# An antibody Fv against a retrotransposon gag protein of Austropuccinia psidii

Target sequence: MDNPYHPDDIKPDAMLGNKARSPSQYQDGDNMSYSEKEALKQLPEASSCPKFSGTGEYDHMELIDYIDGLFIDVPSIPDYWITARINTEFEGHASIWYTEMKEIHGKRNLPWWKSQIIQKYSNGTWIWQKTMSFENDKYSVDKDPYKWCLRQSKRLKAIDPQMNIRMRNHQLVTQLQGEL

Starting Fv: VH: QVQLPESGPRLVKPSETLSLTCSVSGESISNEYSTWTWIRQHPGKGLEWIGNIKVYQPATYSPSLKTRLTISIDTSKNQFYLRLNSATAADTAVYYCARYADIEDEDTGTWEVKPVWGQGTTVTVSS VL: DIVMTQSPLSLPVTPGEPASISCRSSQSPNLPLRNIVVDWYLQKPGQSPQLLIYLTSDRLSGVPDRFSGSGSGTYFTLKISRVEAEDVGVYYCMQDYMSKWTFGQGTKVEIK

A model of the two together, with the target as the first chain:
């Protein structure tokens, strides 16, 4: 089996125990267990799932979260099946962008696509809008503190996907202290 | 115990690609709570950050190096890499790899950091 | 781009006396994530850098309590309450802004 990863691809985690895929295991799904094959049949059809357009309230980070969760019960799935499913999750201007990226770069793995989606759509205007939402959503006693923390954490992850947990928690605690 | 030996050619010719490997032992590189980092230090100068990467995330890069720079992870080899194209004498430095792990202190519920640095490897860019 | 400016750049000290190093971030108030934090490092002669303080004021486990960090806004300070001979080296502040790091130019601390 040829190495399925382009030299510039972000390598998948082979060290996640028995659930991670190694490059030497890329086959046409022959390695999936019976329970995985049954879970695959129960996946939502692509036509019933929200499409990412590059605009509107369904954003690229929600698309990434959706893709990450879609195959949670099929850990042996070949990467190219996941990337083929991504093809059906785009519409509008995002579909045009996706098609152009495929033509330029050829076959790429899921980590590479996530990286490209983030680079394209986490632009300065979008980050600024998320930052303003974070700063303007001040905690007050009439808000559910658990829901407030969850949405503020999601905003921080969108602003900086690599933000470490200690920094994220510090930003939340400081914002809470600044309001109280 | 986590160890991060750096390896690669110690002499690089101008215009060629500077390539370094950080080999990770004592921890899986696929830890989502860990940040993998390259830092350099020019002779007689201070620290300069090169870039960061987390598994399954795009790398972040120093703006001054971004156009020439690639950082990547190979989870199957438990290694991460630095690639700096079009090397010049200005790239002569000691290069460090490092890991920063977020660890929850269960007694306090707070998050701490556990850094580990490599010993550094000197790369000279000279004809 | 963010620049971290340290003062002083050279700090001769007498053992047993206090020492103070300052660091200023150039981050514009127009940039997002206005709650700035700073980390502090010590690089002893011939060694790799070591983290002392993170998130402005939190000491790394094993760092003596004579080291303390403080600051807010764009101005930050590392203090050593009683300098010891083992504290010599170069101290760096660092800001992590959206997973991009900027080091200060360093402060060389040495015994008079």
């Amino acid at each position: 089996m040829d190495n399925p990863y382009h030299p510039d691809d972000i390598k998948p985690d082979a060290m996640l125990g028995n659930k991670a895929r190694s490059p030497s295991q890329y086959q046409d799904g022959d390695n999936m267990s019976y329970s995985e094959k049954e879970a695959l049949k129960q996946l939502p059809e692509a036509s019933s799932c929200p499409k990412f357009s590059g605009t509107g309230e369904y954003d690229h980070m929600e698309l990434i979260d959706y893709i990450d969760g879609l195959f949670i019960d099929v850990p042996s799935i070949p990467d190219y099946w996941i990337t083929a499913r991504i093809n059906t999750e785009f519409e509008g201007h995002a579909s045009i962008w996706y098609t152009e990226m495929k033509e330029i770069h050829g076959k790429r793995n899921l980590p590479w696509w996530k990286s490209q989606i983030i680079q394209k759509y986490s632009n300065g205007t979008w980050i600024w809008q998320k930052t303003m939402s974070f700063e303007n959503d001040k905690y007050s006693v009439d808000k559910d503190p658990y829901k407030w923390c969850l949405r503020q954490s999601k905003r921080l992850k969108a602003i900086d996907p690599q933000m470490n947990i200690r920094m994220r928690n510090h930003q939340l605690v400081t914002q809470l202290q600044g309001e109280l | 115990q986590v160890q991060l030996p750096e390896s690669g050619p110690r002499l690089v010719k101008p215009s060629e690609t500077l390539s370094l490997t950080c080999s990770v032992s004592g921890e899986s590189i696929s830890n989502e709570y860990s940040t993998w980092t390259w830092i350099r230090q020019h002779p007689g100068k201070g620290l300069e950050w090169i870039g960061n990467i987390k598994v399954y995330q795009p790398a972040t890069y120093s703006p001054s190096l971004k156009t020439r720079l690639t950082i990547s992870i190979d989870t199957s080899k438990n290694q991460f890499y630095l690639r700096l194209n079009s090397a010049t004498a200005a790239d002569t430095a000691v290069y460090y790899c490092a890991r920063y792990a977020d660890i929850e202190d269960e007694d306090t519920g707070t998050w701490e950091v556990k850094p580990v640095w490599g010993q550094g490897t000197t790369v000279t860019v000279s004809s | 781009d963010i620049v971290m400016t340290q003062s002083p750049l050279s700090l001769p000290v007498t053992p047993g006396e206090p020492a103070s190093i300052s660091c200023r971030s150039s981050q514009s108030p127009n940039l997002p994530l206005r709650n700035i934090v700073v980390d502090w490092y010590l690089q002893k002669p011939g060694q790799s850098p070591q983290l002392l303080i993170y998130l402005t004021s939190d000491r790394l486990s094993g760092v003596p309590d004579r080291f303390s960090g403080s600051g807010s806004g764009t101005y930050f300070t590392l203090k050593i309450s009683r300098v010891e001979a083992e504290d010599v080296g170069v101290y760096y502040c660092m800001q992590d802004y959206m997973s991009k790091w900027t080091f200060g130019q360093g402060t060389k601390v040495e015994i008079k």

The target was a retrotransposon gag domain-containing protein from Austropuccinia psidii MF-1, possibly a single domain of it. The site was mostly helical and centered on a loop running from target D160 to N164, with I159 just before it and I165, R166 and M167 just after. Residues are numbered sequentially along each chain, not by an antibody scheme.

All structures and binding effects came from computer models of the interface, and none was measured. Each variant was built on the running best and compared with it.

## CDR-L3, CDR-H1 and the light-chain framework

Light-chain M98Y replaced a CDR-L3 methionine that lay against target I127, I159 and D160. It was strongly disfavored by the calculation, and no reliable binding pose emerged. A flexible methionine may fit between these residues where a rigid aromatic ring cannot.

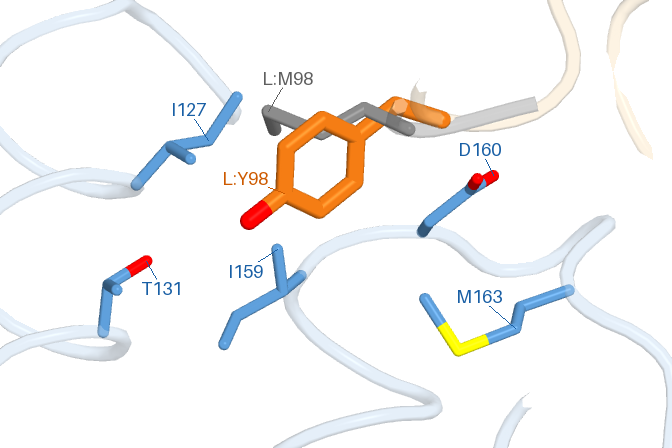
Light-chain M98Y near target I127, I159 and D160, with the old side chain in gray, the new one in orange and target residues in blue. In every panel, a dashed line is a polar contact in that particular model; the description keeps to bonds found in a majority of the models.

Heavy-chain S30G removed a CDR-H1 side chain that had no consistent contact with the target. It was predicted to be tolerated, with no gain. Glycine made no steady contact either, so the serine hydroxyl seemed dispensable.

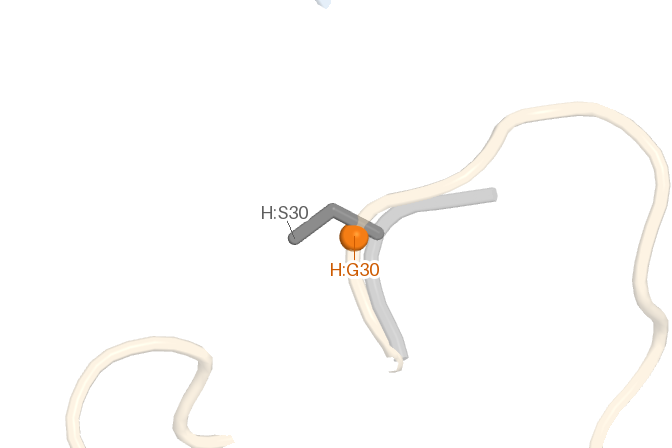
Heavy-chain S30G, with no target residue close enough to be drawn.

Heavy-chain S30V + light-chain Y54R changed that serine together with a framework tyrosine resting on target R166. The pair was predicted to bind much worse and could not be placed with confidence. An arginine facing R166 would invite charge repulsion, although the valine could not be cleared: accepting glycine does not imply room for a branched side chain.

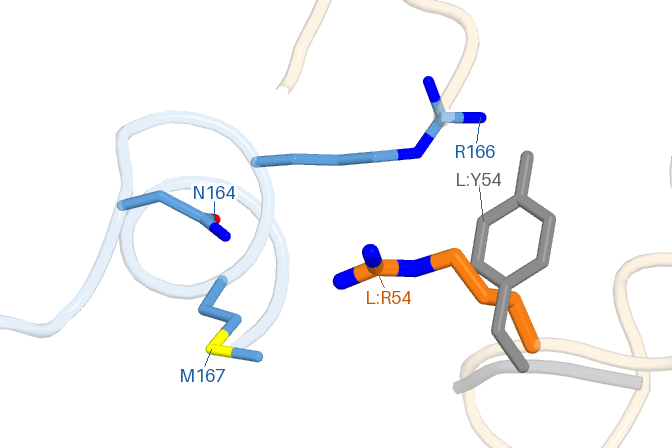
Light-chain Y54R beside target N164, R166 and M167.

Light-chain D96T altered a CDR-L3 aspartate that only grazed target N164 and M167. The calculation disfavored it heavily and gave no dependable pose. Such slight contacts did not explain the loss; the aspartate may have supported the loop's shape or supplied negative charge near target R166.

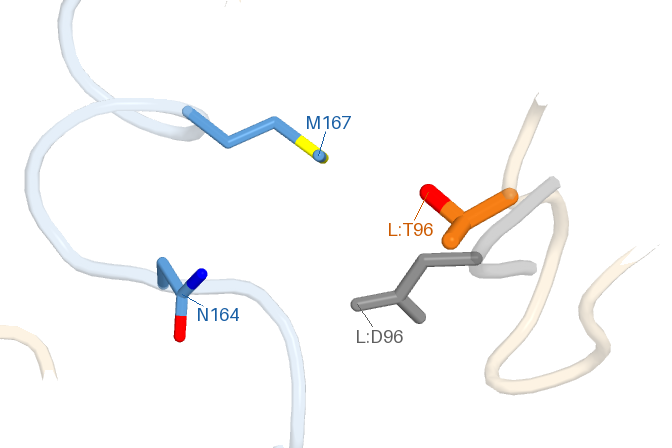
Light-chain D96T next to target N164 and M167.

## CDR-H3 and its light-chain neighbors

Heavy-chain D102P replaced an aspartate that packed against target N164 and I165, hydrogen-bonded to the I165 backbone and formed a salt bridge with R166. It was predicted to be severely damaging, and the pose became uncertain. Proline offers neither the charge nor a side-chain hydrogen bond, and it may also have distorted CDR-H3.

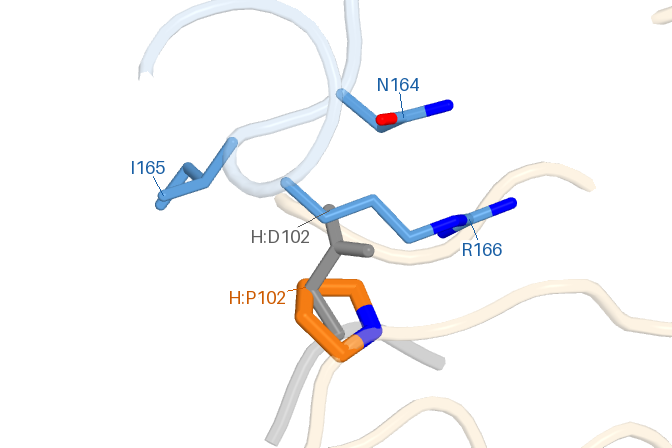
Heavy-chain D102P with target N164, I165 and R166.

Heavy-chain Y100A + light-chain V37I shortened a tyrosine that brushed target R166 and enlarged a valine seated on target M167 and H170. This variant was predicted to bind far worse, with no trustworthy pose. Alanine might have left a gap, or isoleucine might have crowded a close fit, but the two effects could not be separated.

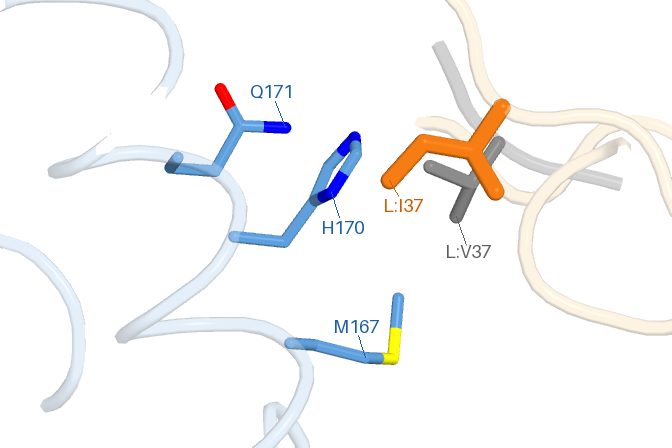
Light-chain V37I against target M167, H170 and Q171.

Heavy-chain Y100D changed the same tyrosine at the edge of target R166, this time alone. It was favored by the calculation and became the running best. The new aspartate formed a salt bridge with R166, joining the one from heavy-chain D102. An arginine can engage two carboxylates at once, which probably made charge more useful here than a glancing aromatic contact.

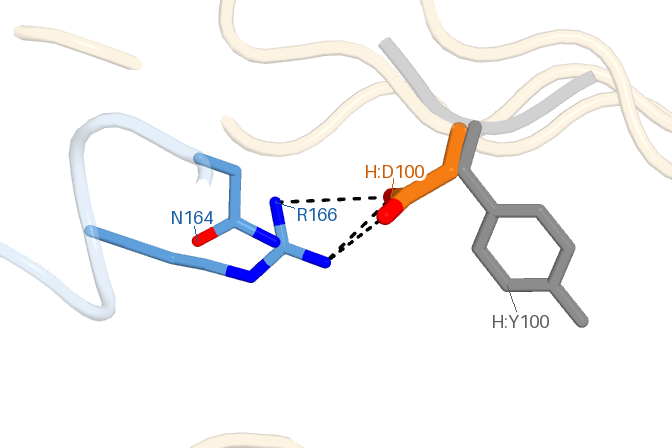
Heavy-chain Y100D near target N164 and R166.

Heavy-chain D102Q + light-chain M98V changed the aspartate that engaged target I165 and R166, along with the methionine on target I159 and D160. The combination was predicted to be highly damaging and yielded no convincing pose. Glutamine cannot make the salt bridge, and valine lacks methionine's reach. Both positions had already proved sensitive in the models, so either could have been responsible.

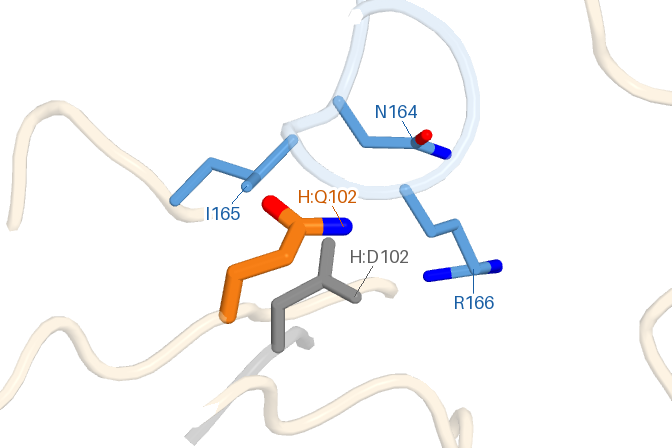
Heavy-chain D102Q alongside target N164, I165 and R166.

## CDR-L1, CDR-H2 and CDR-L2

Light-chain L33V trimmed a CDR-L1 leucine that, in the running best, sat against target F134 and Q171. Predicted binding was essentially unchanged, and the substitution was not kept. The pose shifted, leaving valine in faint contact with target T131, E135 and Q171. Close packing at this position appeared to matter little.

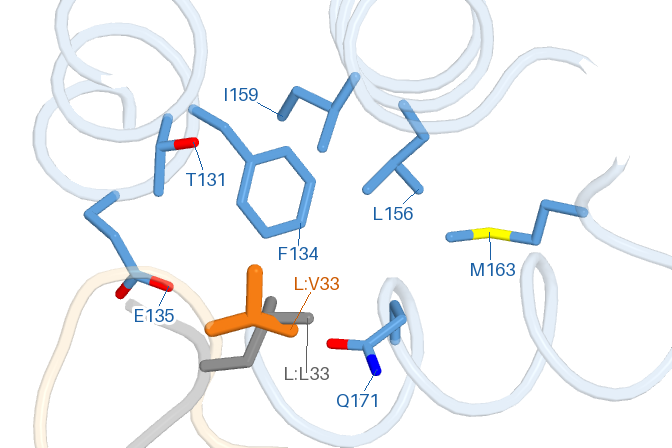
Light-chain L33V among target T131, F134, E135 and Q171.

Light-chain R34Y replaced an arginine that had formed a salt bridge with target E135 at the start but by now hardly reached it. The calculation was indifferent, and the arginine stayed. Tyrosine also just skimmed E135, while light-chain L33 gained packing against target T131. The intermittent salt bridge had probably contributed little.

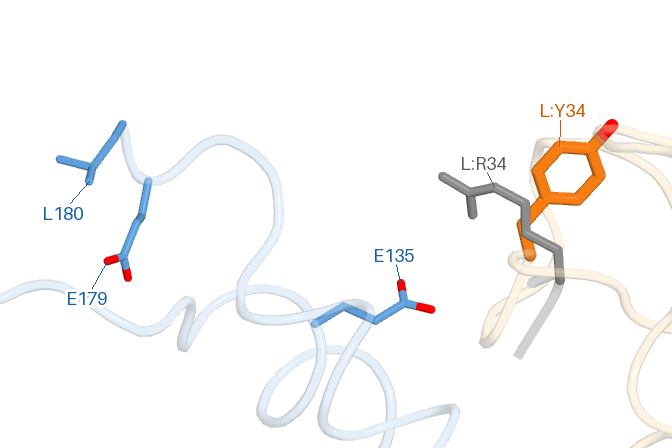
Light-chain R34Y near target E135, E179 and L180.

Heavy-chain K54E reversed the charge of a CDR-H2 lysine lying against target Q162. Binding was predicted to be much worse, and the model found no secure pose. Contact with a neutral glutamine did not account for this by itself. Glutamate may have been repelled by nearby target D160, or lost packing supplied by the longer lysine.

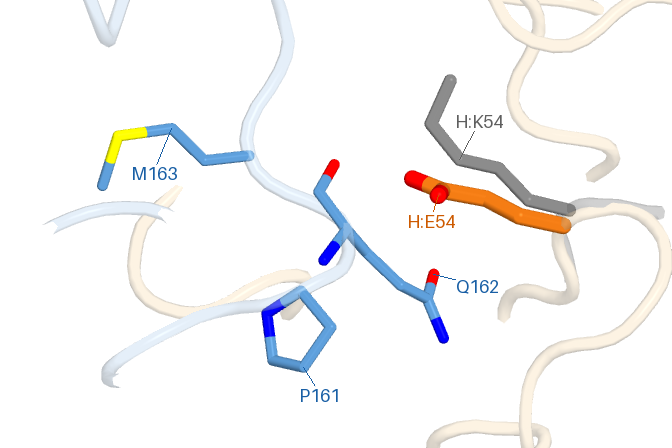
Heavy-chain K54E beside target P161, Q162 and M163.

Light-chain L55I moved the branch point of a CDR-L2 leucine that contacted target R166 and H170. It was predicted to be tolerated but offered no advantage, so leucine was retained. In a shifted pose, isoleucine kept both contacts and added target M167, while heavy-chain Y56 reached target P111. Either hydrophobic shape seemed adequate, and the extra contacts brought no predicted benefit.

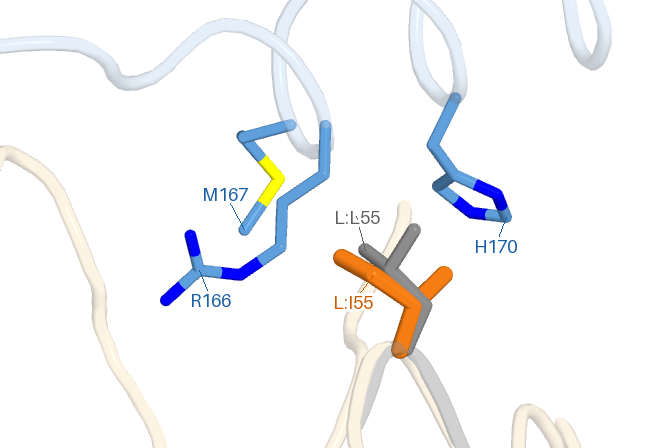
Light-chain L55I with target R166, M167 and H170.

## The heavy-chain rim and CDR-L1

Heavy-chain E32K reversed the charge of a CDR-H1 glutamate with no steady target contact. It was predicted to be advantageous and joined Y100D in the running best. The lysine made only marginal contact with target I72, too little to explain the gain. Longer-range electrostatics may have helped, since target D68 and D73 lie close to I72 in sequence.

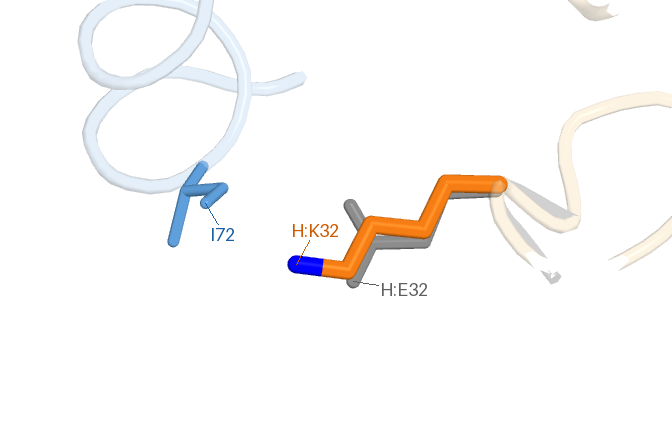
Heavy-chain E32K near target I72.

Light-chain N35Y enlarged an asparagine that rested on target T174 and hydrogen-bonded through its backbone to target Q171. The calculation strongly disfavored it. Tyrosine nevertheless kept the backbone bond and packed against target Q171, T174 and Q175, so the contacts alone did not explain the result. The ring may have fitted poorly where a small amide could hydrogen-bond, as asparagine had to T174 in the starting model.

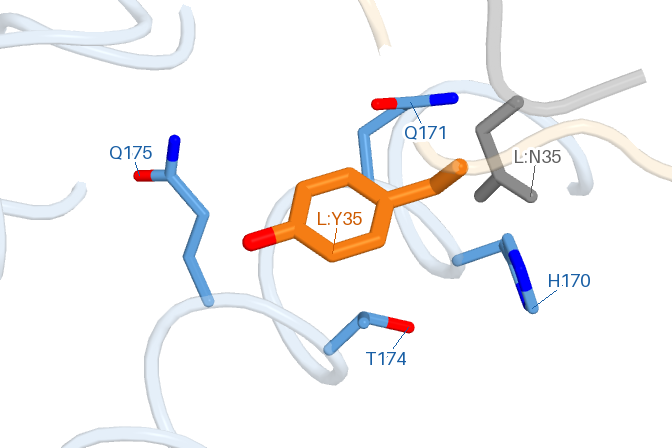
Light-chain N35Y against target H170, Q171, T174 and Q175.

Heavy-chain Q57W + E104Y replaced a CDR-H2 glutamine that lightly touched target D68, P111, K114 and Q162, and a CDR-H3 glutamate with no lasting contact. The pair was predicted to bind better and was carried forward. Tryptophan packed against target I64, K114, I118, P161 and Q162, whereas the tyrosine found no regular partner.

The pose shifted: light-chain P32 gained target I159, heavy-chain P58 lost its backbone hydrogen bond to target Q162, and light-chain Y54 came off target R166. Covering a largely hydrophobic patch with the indole ring was a plausible source of the gain, but neither substitution was tested alone.

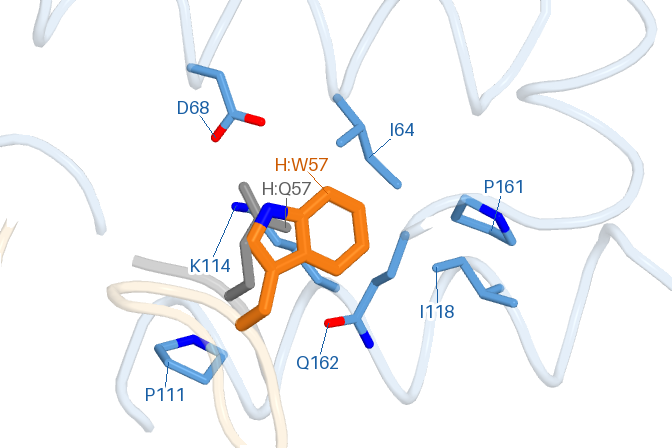
Heavy-chain Q57W among target I64, K114, I118, P161 and Q162.

## The resulting complex

The best design overall carried heavy-chain E32K + Q57W + Y100D + E104Y, with the light chain unchanged. It was predicted to bind far better than the starting Fv, and its interface was modelled with confidence.

Final Fv: VH: QVQLPESGPRLVKPSETLSLTCSVSGESISNKYSTWTWIRQHPGKGLEWIGNIKVYWPATYSPSLKTRLTISIDTSKNQFYLRLNSATAADTAVYYCARDADIYDEDTGTWEVKPVWGQGTTVTVSS VL: DIVMTQSPLSLPVTPGEPASISCRSSQSPNLPLRNIVVDWYLQKPGQSPQLLIYLTSDRLSGVPDRFSGSGSGTYFTLKISRVEAEDVGVYYCMQDYMSKWTFGQGTKVEIK

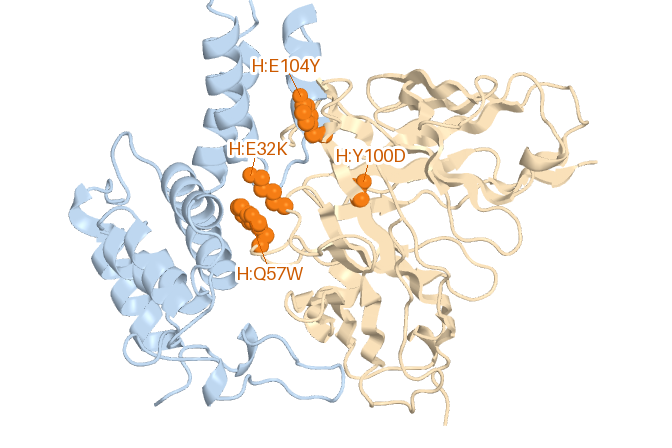
The whole final complex, with the target in pale blue, the binder in pale orange and side chains that differ from the start as orange spheres.

## What the target wants

The predictions favored acidic side chains at heavy-chain 100 and 102, both paired with target R166, while heavy-chain Y33 and W111 covered target I165. They also favored lysine over glutamate at heavy-chain 32 and 54. A large aromatic at heavy-chain 57 appeared to suit the patch formed by target I64, I118 and P161, though that evidence came only in combination with heavy-chain E104Y.

On the light chain, the models preferred flexible M98 against target I159 and D160, aspartate at 96, and small, polar N35 beside target H170, Q171 and T174. Light-chain V37 and L55 supplied aliphatic packing around target M167 and H170. Light-chain 33, 34 and 55 and heavy-chain 30 each accepted a substitution without predicted gain.

The calculations argued against tyrosine at light-chain 35 or 98, threonine at light-chain 96, proline at heavy-chain 102 and glutamate at heavy-chain 54. More tentatively, since the evidence came from paired substitutions, they discouraged placing positive charge beside target R166 or adding bulk at light-chain 37.